Engineer: The target is a Rieske 2Fe-2S domain-containing protein from an Ignavibacteria bacterium, with this sequence: MTDTEGFTKLCRLSELKENEGKKFIIDEAEIALIKTEGEVFALDNICPHQHAAIIYDGFVEEGCIVCPAHGWMFDLRTGCMKTGSRGLKSYNVKVIDNYVYVKAEGRSFKF

The starting design is a 71-residue minibinder: GRRYYYRIRMSYFVNEEDGERRERLYLRLYRYGEDERDFDRIYQRVLRNPTREEMERAIRRIYELRDRLAQ

In silico complex, binder last:
Amino acid sequence: MTDTEGFTKLCRLSELKENEGKKFIIDEAEIALIKTEGEVFALDNICPHQHAAIIYDGFVEEGCIVCPAHGWMFDLRTGCMKTGSRGLKSYNVKVIDNYVYVKAEGRSFKF
Amino acid sequence: GRRYYYRIRMSYFVNEEDGERRERLYLRLYRYGEDERDFDRIYQRVLRNPTREEMERAIRRIYELRDRLAQ
């Protein structure tokens, strides 16, 4: 029995296209889900450049999501910018029985 | 059947981070249904550090593809 306390079921894994993103809202968090090489990542959908909610529509390249506005690159696992200190919040993801779950709670900044 | 419309999106970025010049041309073709929220990204291509000729050819091809699909 896998612990899903605090997780929200978002979609089937098969609904996500390879190397593309899909956006979701969990409570007040807008989250981009991105699938690549069969693995799913969850990042904040709001790009820190001009605060546009467009990360889900980005390009996947070299382990990063590339923001389509100005080409800023963020690591899919950590959300960290490849070339700077600013990043995207990343969220815990679980895939259970072909469903994707994301935990939008407990962000480290709250400490 | 169904009516669709198609849009091309082109994004060109130049970065010189990590001591290397990184040029990318991203090309996407979106297909929209009657509901604007009902869309697919039906074609995409990235050109890495392309020449001008490579960019011109890729751009020409995606416009040709769009035009064929929109008939």
């Amino acid at each position: 029995m896998t612990d899903t306390e605090g997780f929200t079921k978002l979609c089937r894994l098969s609904e996500l296209k390879e190397n593309e993103g899909k956006k979701f809202i969990i409570d007040e968090a807008e989250i981009a889900l991105i699938k690549t090489e069969g693995e799913v990542f969850a990042l904040d959908n709001i790009c820190p450049h001009q605060h546009a909610a467009i990360i889900y529509d980005g390009f996947v390249e070299e382990g990063c999501i590339v923001c389509p506005a100005h080409g800023w690159m963020f690591d899919l696992r950590t959300g960290c910018m490849k070339t700077g200190s600013r990043g995207l919040k990343s969220y815990n993801v679980k895939v259970i029985d072909n469903y994707v779950y994301v935990k939008a709670e407990g962000r480290s900044f709250k400490f | 059947g169904r009516r669709y419309y198609y849009r091309i999106r082109m994004s060109y970025f130049v970065n010189e981070e990590d001591g290397e010049r990184r040029e990318r041309l991203y090309l996407r073709l979106y297909r929209y249904g009657e509901d604007e929220r009902d869309f697919d990204r039906i074609y995409q291509r990235v050109l890495r550090n392309p020449t001008r000729e490579e960019m011109e050819r890729a751009i020409r091809r995606i416009y040709e593809l769009r035009d064929r699909l929109a008939q």

How does it sit?

Analyst: Every structure and outcome here is a computed prediction, with no laboratory measurement behind it. The binder lays three strands against the target. Its Arg9, Arg28 and Arg41 form salt bridges with the target's Asp57, while Arg22, Arg24 and Arg48 pair with the target's Glu61. Between these acids, the binder's Ser11 and Tyr26 meet the target's Phe59, and Phe13 rests on the target's stretch from Pro68 to Gly71.

Engineer: The first round mutates the binder with Glu23→Pro/Arg57→Glu. What do those residues touch?

Analyst: Neither Glu23, in the second strand, nor Arg57, in the helix, keeps any lasting contact with the target. The pair is predicted to be tolerated, scoring about level with the start, which remains the running best. The replacements also stay off the target, probably explaining the small effect.

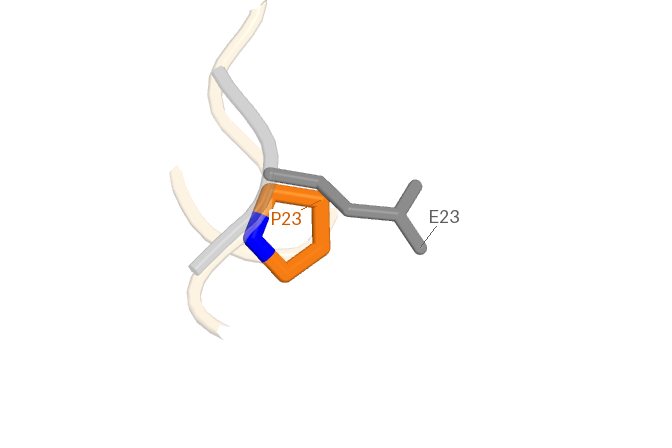
Glu23→Pro, with no target residue near enough to draw; close-ups show the old side chain in gray, the new in orange and target residues in blue. Throughout, dashed lines are the polar contacts of just the one model drawn; the text follows the consensus of the predictions, so the two can differ.

Engineer: What about Arg41→Lys, in the third strand?

Analyst: Arg41 bridges the target's Glu20 and Asp57. The mutation is expected to reduce affinity. Lysine keeps the Asp57 salt bridge but loses Glu20, although the binder's Tyr26 gains contact with the target's Val66. Arginine's broad guanidinium group can probably serve both acids where lysine's compact amine cannot.

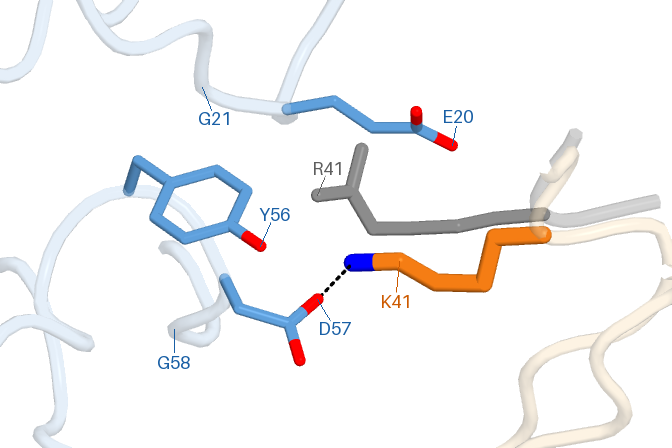
Arg41→Lys near the target's Glu20 and Asp57.

Engineer: And Glu17→Thr/Tyr26→Arg?

Analyst: Glu17, in the first strand, touches the target's Thr83. Tyr26, in the second, lies against Phe59 and hydrogen-bonds to Glu61. This variant scores far below the running best, and the prediction cannot place it reliably. Losing the aromatic ring beside Phe59 is a plausible cause, but the two mutations cannot be separated.

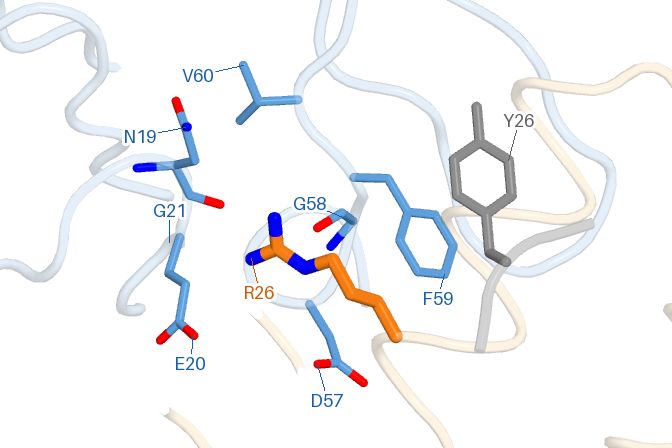
Tyr26→Arg overlaid on the earlier pose, near the target's Asp57, Gly58 and Phe59.

Engineer: Suppose the only mutation is Tyr26→Thr.

Analyst: That replaces the same partner of Phe59 and Glu61. It is predicted to be severely damaging, with no dependable binding arrangement. Threonine has a hydroxyl too, but is much shorter, suggesting that this position needs tyrosine's reach and flat ring.

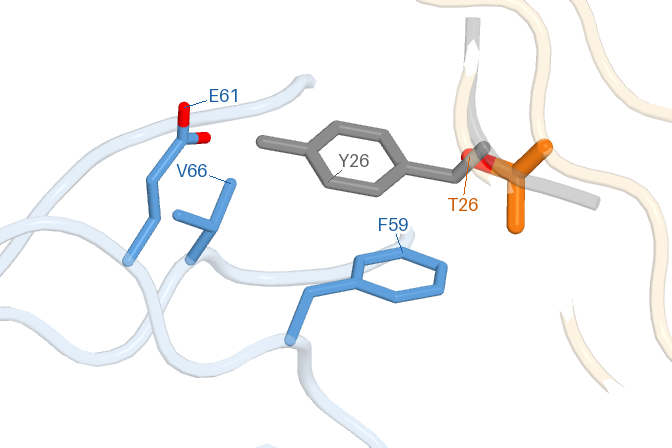
Tyr26→Thr overlaid on the earlier pose, beside the target's Phe59, Glu61 and Val66.

Engineer: How does Arg41→Asn fare?

Analyst: Arg41 is the link between the target's Glu20 and Asp57. Asparagine is disfavored by the calculation, and the binder's placement becomes uncertain. A short, neutral amide cannot form salt bridges and probably cannot span the two acids.

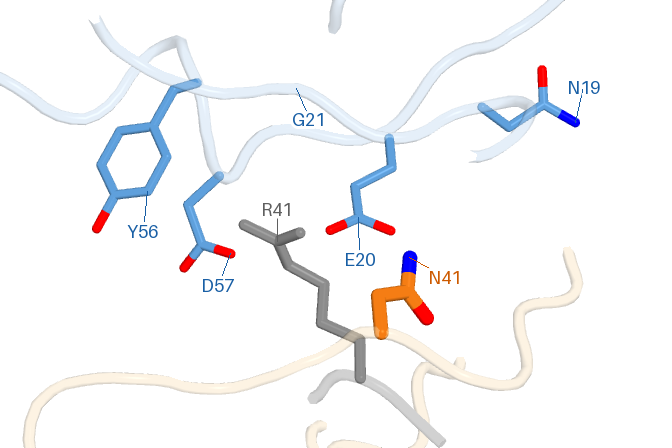
Arg41→Asn near the target's Glu20 and Asp57.

Engineer: What does Tyr30→Phe do?

Analyst: Tyr30, in the second strand, hydrogen-bonds to the target's Asp57. The variant scores below the running best, and no trustworthy pose emerges. Since only the hydroxyl is removed, that hydrogen bond probably matters.

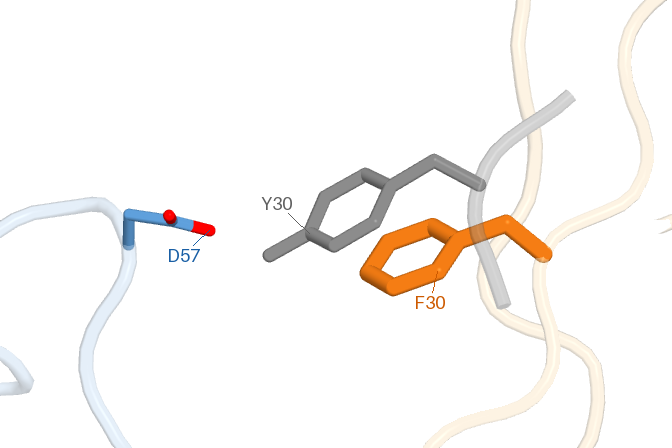
Tyr30→Phe beside the target's Asp57.

Engineer: Take Glu17→Tyr, by itself.

Analyst: Glu17 touches just the target's Thr83. The mutation is expected to enhance affinity, and it becomes the running best. Tyrosine keeps Thr83, adds contact with Met73 and Lys82, and hydrogen-bonds to the backbone of Gly71. Its ring likely covers the nonpolar parts of those side chains better than glutamate does.

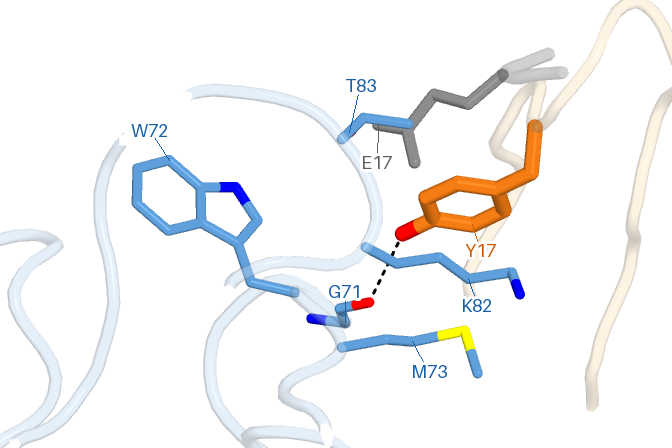
Glu17→Tyr among the target's Gly71, Met73, Lys82 and Thr83.

Engineer: On that design, what about Ser11→Asn?

Analyst: Ser11, in the first strand, sits against the target's Phe59. Asparagine is favored by the calculation and joins Tyr17 in the running best. It retains the Phe59 contact and adds a hydrogen bond to the backbone of Pro68. The longer side chain apparently reaches a carbonyl that serine misses.

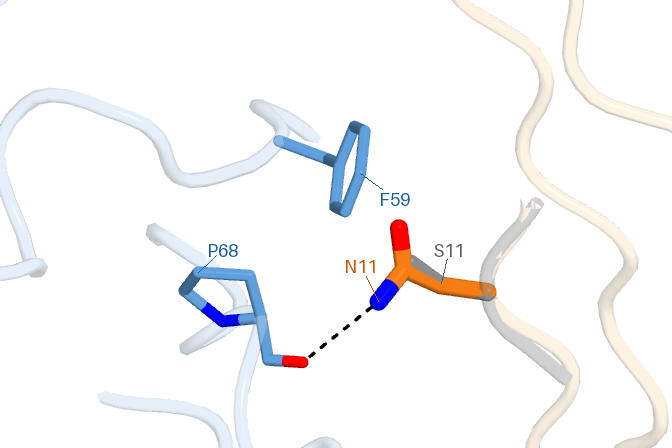
Ser11→Asn beside the target's Phe59 and Pro68.

Engineer: Next comes Phe39→Trp/Gln44→Val, both in the third strand.

Analyst: Phe39 only grazes the target's Tyr56, and Gln44 has no consistent partner. The pair is predicted to be advantageous, so both are carried forward. Trp39 lies against the target's Lys22 and Tyr56, while Val44 brushes Glu20. Elsewhere, the binder's Arg9 gains a hydrogen bond to Tyr56, Asn11 moves from Phe59 toward Pro68, Phe13 trades Ala69 for Phe59, and Arg24 fits less closely against Glu61. The larger ring may fill space better, but neither mutation can take the credit alone.

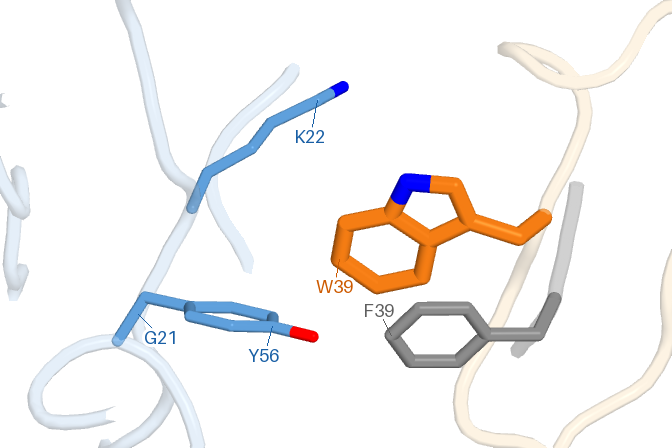
Phe39→Trp beside the target's Gly21, Lys22 and Tyr56.

Engineer: Then Trp39→Phe/Arg41→Pro?

Analyst: Trp39 covers the target's Lys22 and Tyr56. Arg41 now bridges Glu20 and Asp57, hydrogen-bonds to the Gly21 backbone, and uses its own backbone to bond with Lys17. The pair is expected to reduce affinity sharply, and the binder finds no reliable position. Proline lacks both the charge and a backbone NH, making it the likelier culprit, though the smaller ring may contribute.

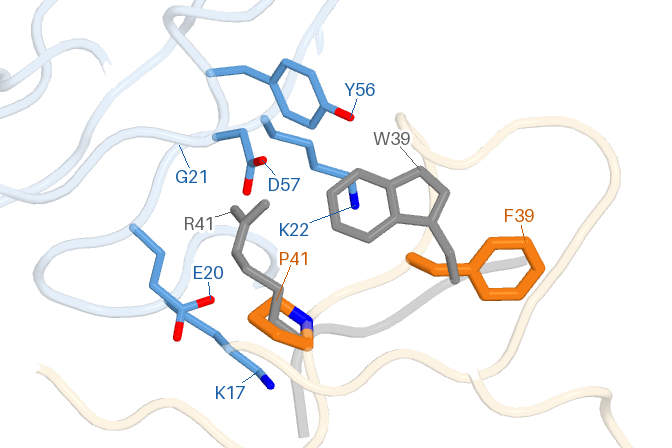
Trp39→Phe/Arg41→Pro overlaid on the earlier pose, near the target's Lys17, Glu20, Lys22, Tyr56 and Asp57.

Engineer: How about Asn15→Arg/Arg41→Lys?

Analyst: Asn15, in the first strand, hydrogen-bonds to the backbone of the target's His70 and touches Gly71, while Arg41 holds the network around Glu20 and Asp57. The combination scores below the running best. Arg15 keeps only Gly71, and Lys41 only Asp57. The binder's Arg9 also loses its bond to Tyr56, and Tyr30 loosens against Asp57. Lys41 was unfavorable alone earlier, so the cost of Arg15 is unclear.

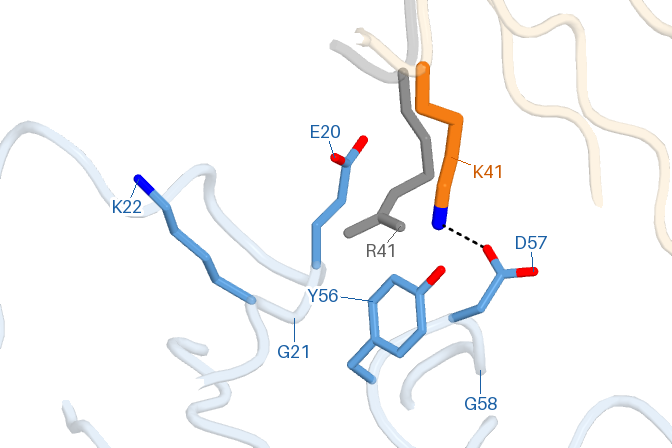
Arg41→Lys near the target's Glu20, Gly21 and Asp57.

Engineer: And Arg41→Glu?

Analyst: This reverses the charge that pairs with the target's Glu20 and Asp57. It is strongly disfavored by the calculation, leaving the pose unresolved. A carboxylate between two acids would presumably bring repulsion on top of the lost salt bridges.

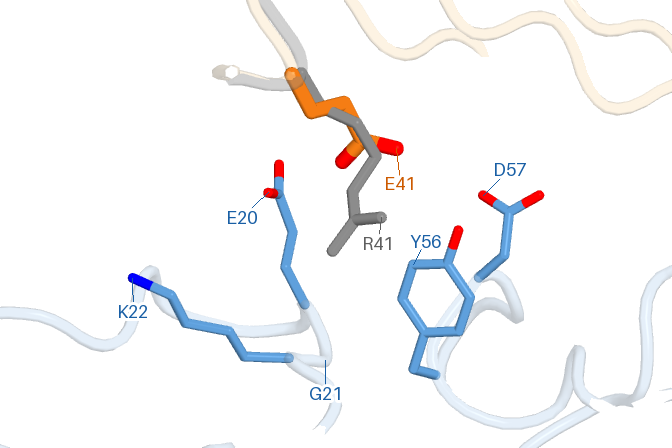
Arg41→Glu overlaid on the earlier pose, near the target's Glu20 and Asp57.

Engineer: What happens with Asn15→Pro/Arg28→Trp?

Analyst: Asn15 meets the target's His70 and Gly71, and Arg28, in the second strand, forms a salt bridge with Asp57. The pair is predicted to be highly damaging, with no credible placement. Proline could disturb the strand and cannot donate asparagine's hydrogen bond, while tryptophan swaps a charge for bulk. Either or both could be responsible.

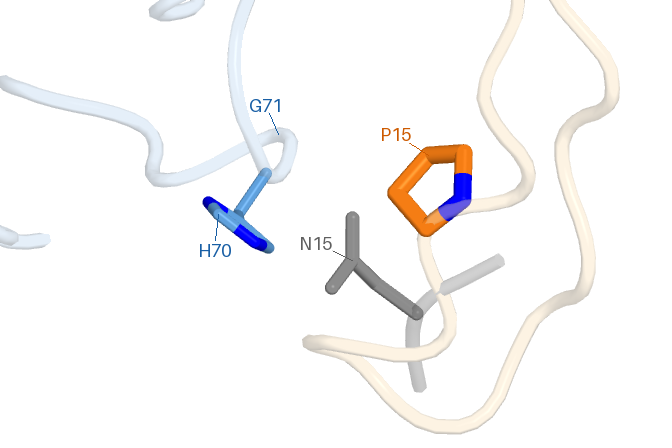
Asn15→Pro beside the target's His70 and Gly71.

Engineer: Consider Arg22→His, in the second strand.

Analyst: Arg22 now forms salt bridges with the target's Glu61 and Glu62, though it also sits near the like-charged Lys82. Histidine scores far below the running best. It keeps no lasting target contact, and the binder shifts: Asn15 slides from His70 toward Met73, Asn11 moves back toward Phe59, and Arg9 loses Tyr56. Histidine is probably too short and too weakly charged to hold the glutamates.

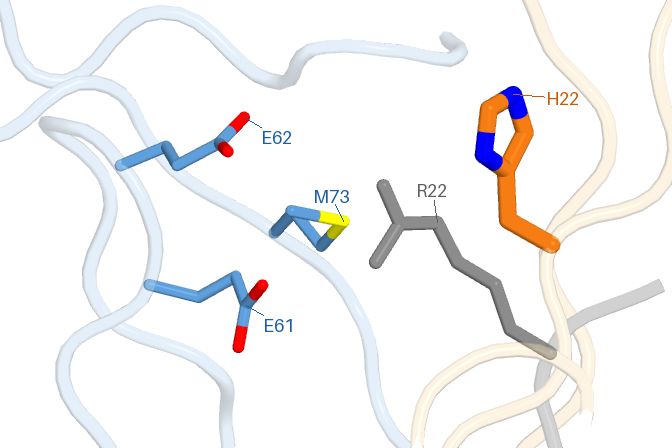
Arg22→His near the target's Glu61, Glu62 and Met73.

Engineer: What does the calculation make of Arg41→Ile?

Analyst: The arginine's partners are still the target's Lys17, Glu20, Gly21 and Asp57. The mutation is expected to reduce affinity greatly, and the binding geometry is uncertain. A branched hydrocarbon offers the acids nothing to pair with. Taken with the other replacements, this suggests the position needs both positive charge and arginine's shape.

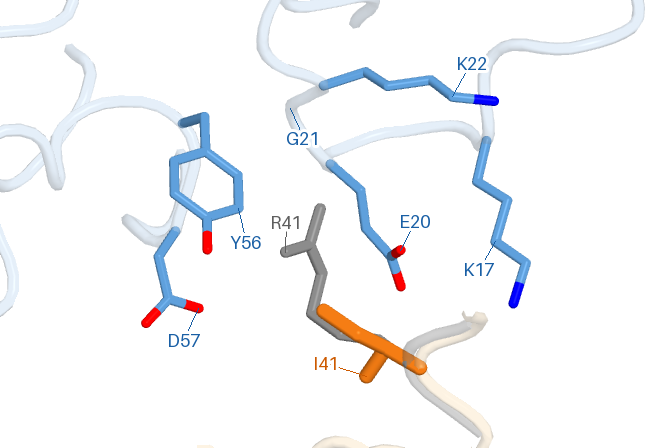
Arg41→Ile overlaid on the earlier pose, near the target's Lys17, Glu20, Gly21 and Asp57.

Engineer: And Arg22→Glu?

Analyst: Arg22 lies between the target's acidic Glu61 and Glu62 and its basic Lys82. Glutamate is heavily disfavored by the calculation. It makes only a glancing contact with Lys82, and the binder moves. Arg9 loses Tyr56, Asn11 trades close contact with Pro68 for Phe59, Phe13 trades Val66 for Ala69, and Tyr26 bonds to Glu61. As with histidine, the lost salt bridges seem to outweigh any relief from repulsion by Lys82.

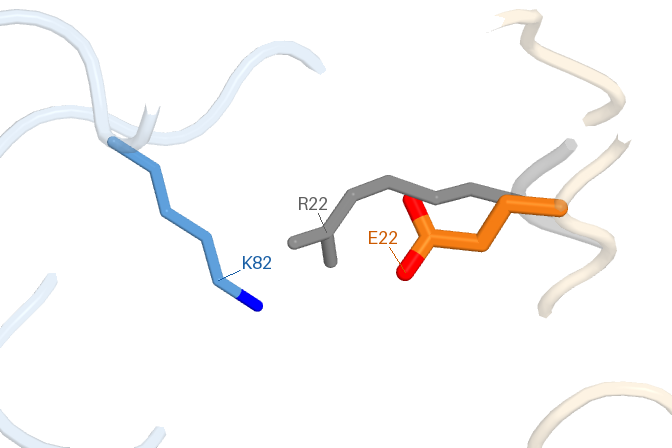
Arg22→Glu near the target's Lys82, with the old binder overlaid on the new pose.

Engineer: Which design comes out best overall?

Analyst: The one carrying Ser11→Asn/Glu17→Tyr/Phe39→Trp/Gln44→Val. It scores far above the start, and its interface is predicted with confidence. Its sequence is: GRRYYYRIRMNYFVNEYDGERRERLYLRLYRYGEDERDWDRIYVRVLRNPTREEMERAIRRIYELRDRLAQ

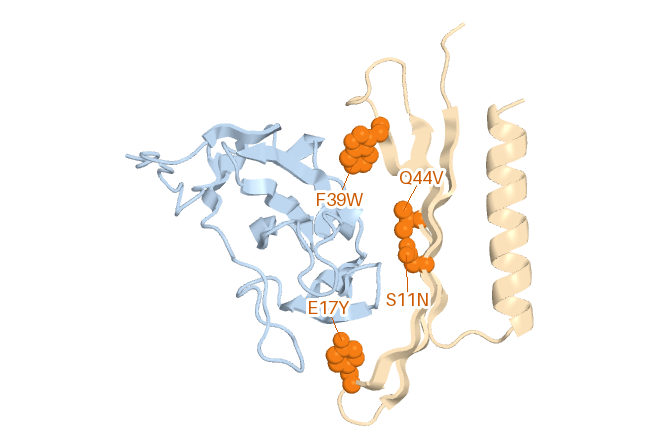
The whole final complex, with the target in pale blue, the binder in pale orange and the side chains that differ from the start as orange spheres.

Engineer: So what does this target want from a binder?

Analyst: The predictions favor arginines facing its acidic patches. The clearest cases are the binder's Arg41, spanning the target's Glu20 and Asp57, and Arg22, pairing with Glu61 and Glu62. Arg9, Arg24, Arg28 and Arg48 add salt bridges, though none is tested alone.

They also favor tyrosine at binder position 26, which in the final design lies over the target's Phe59 and Pro68 and bonds to the Asp57 and Gly58 backbone, and at position 30, where the hydroxyl meets Asp57. The predicted gains come from side chains that reach more of the target: Asn11 to the Pro68 backbone, Tyr17 onto Met73 and Lys82, and Trp39, introduced together with Val44, onto Lys22 and Tyr56. The binder's Phe13 and Asn15 complete the contact around the target's His70 and Gly71.

The predictions argue against shortening, neutralizing or reversing the arginines at 22 and 41, and even lysine falls short at 41. They likewise discourage shrinking Tyr26 or removing Tyr30's hydroxyl. Proline at contacting strand positions also looks risky, although that evidence comes only from paired mutations.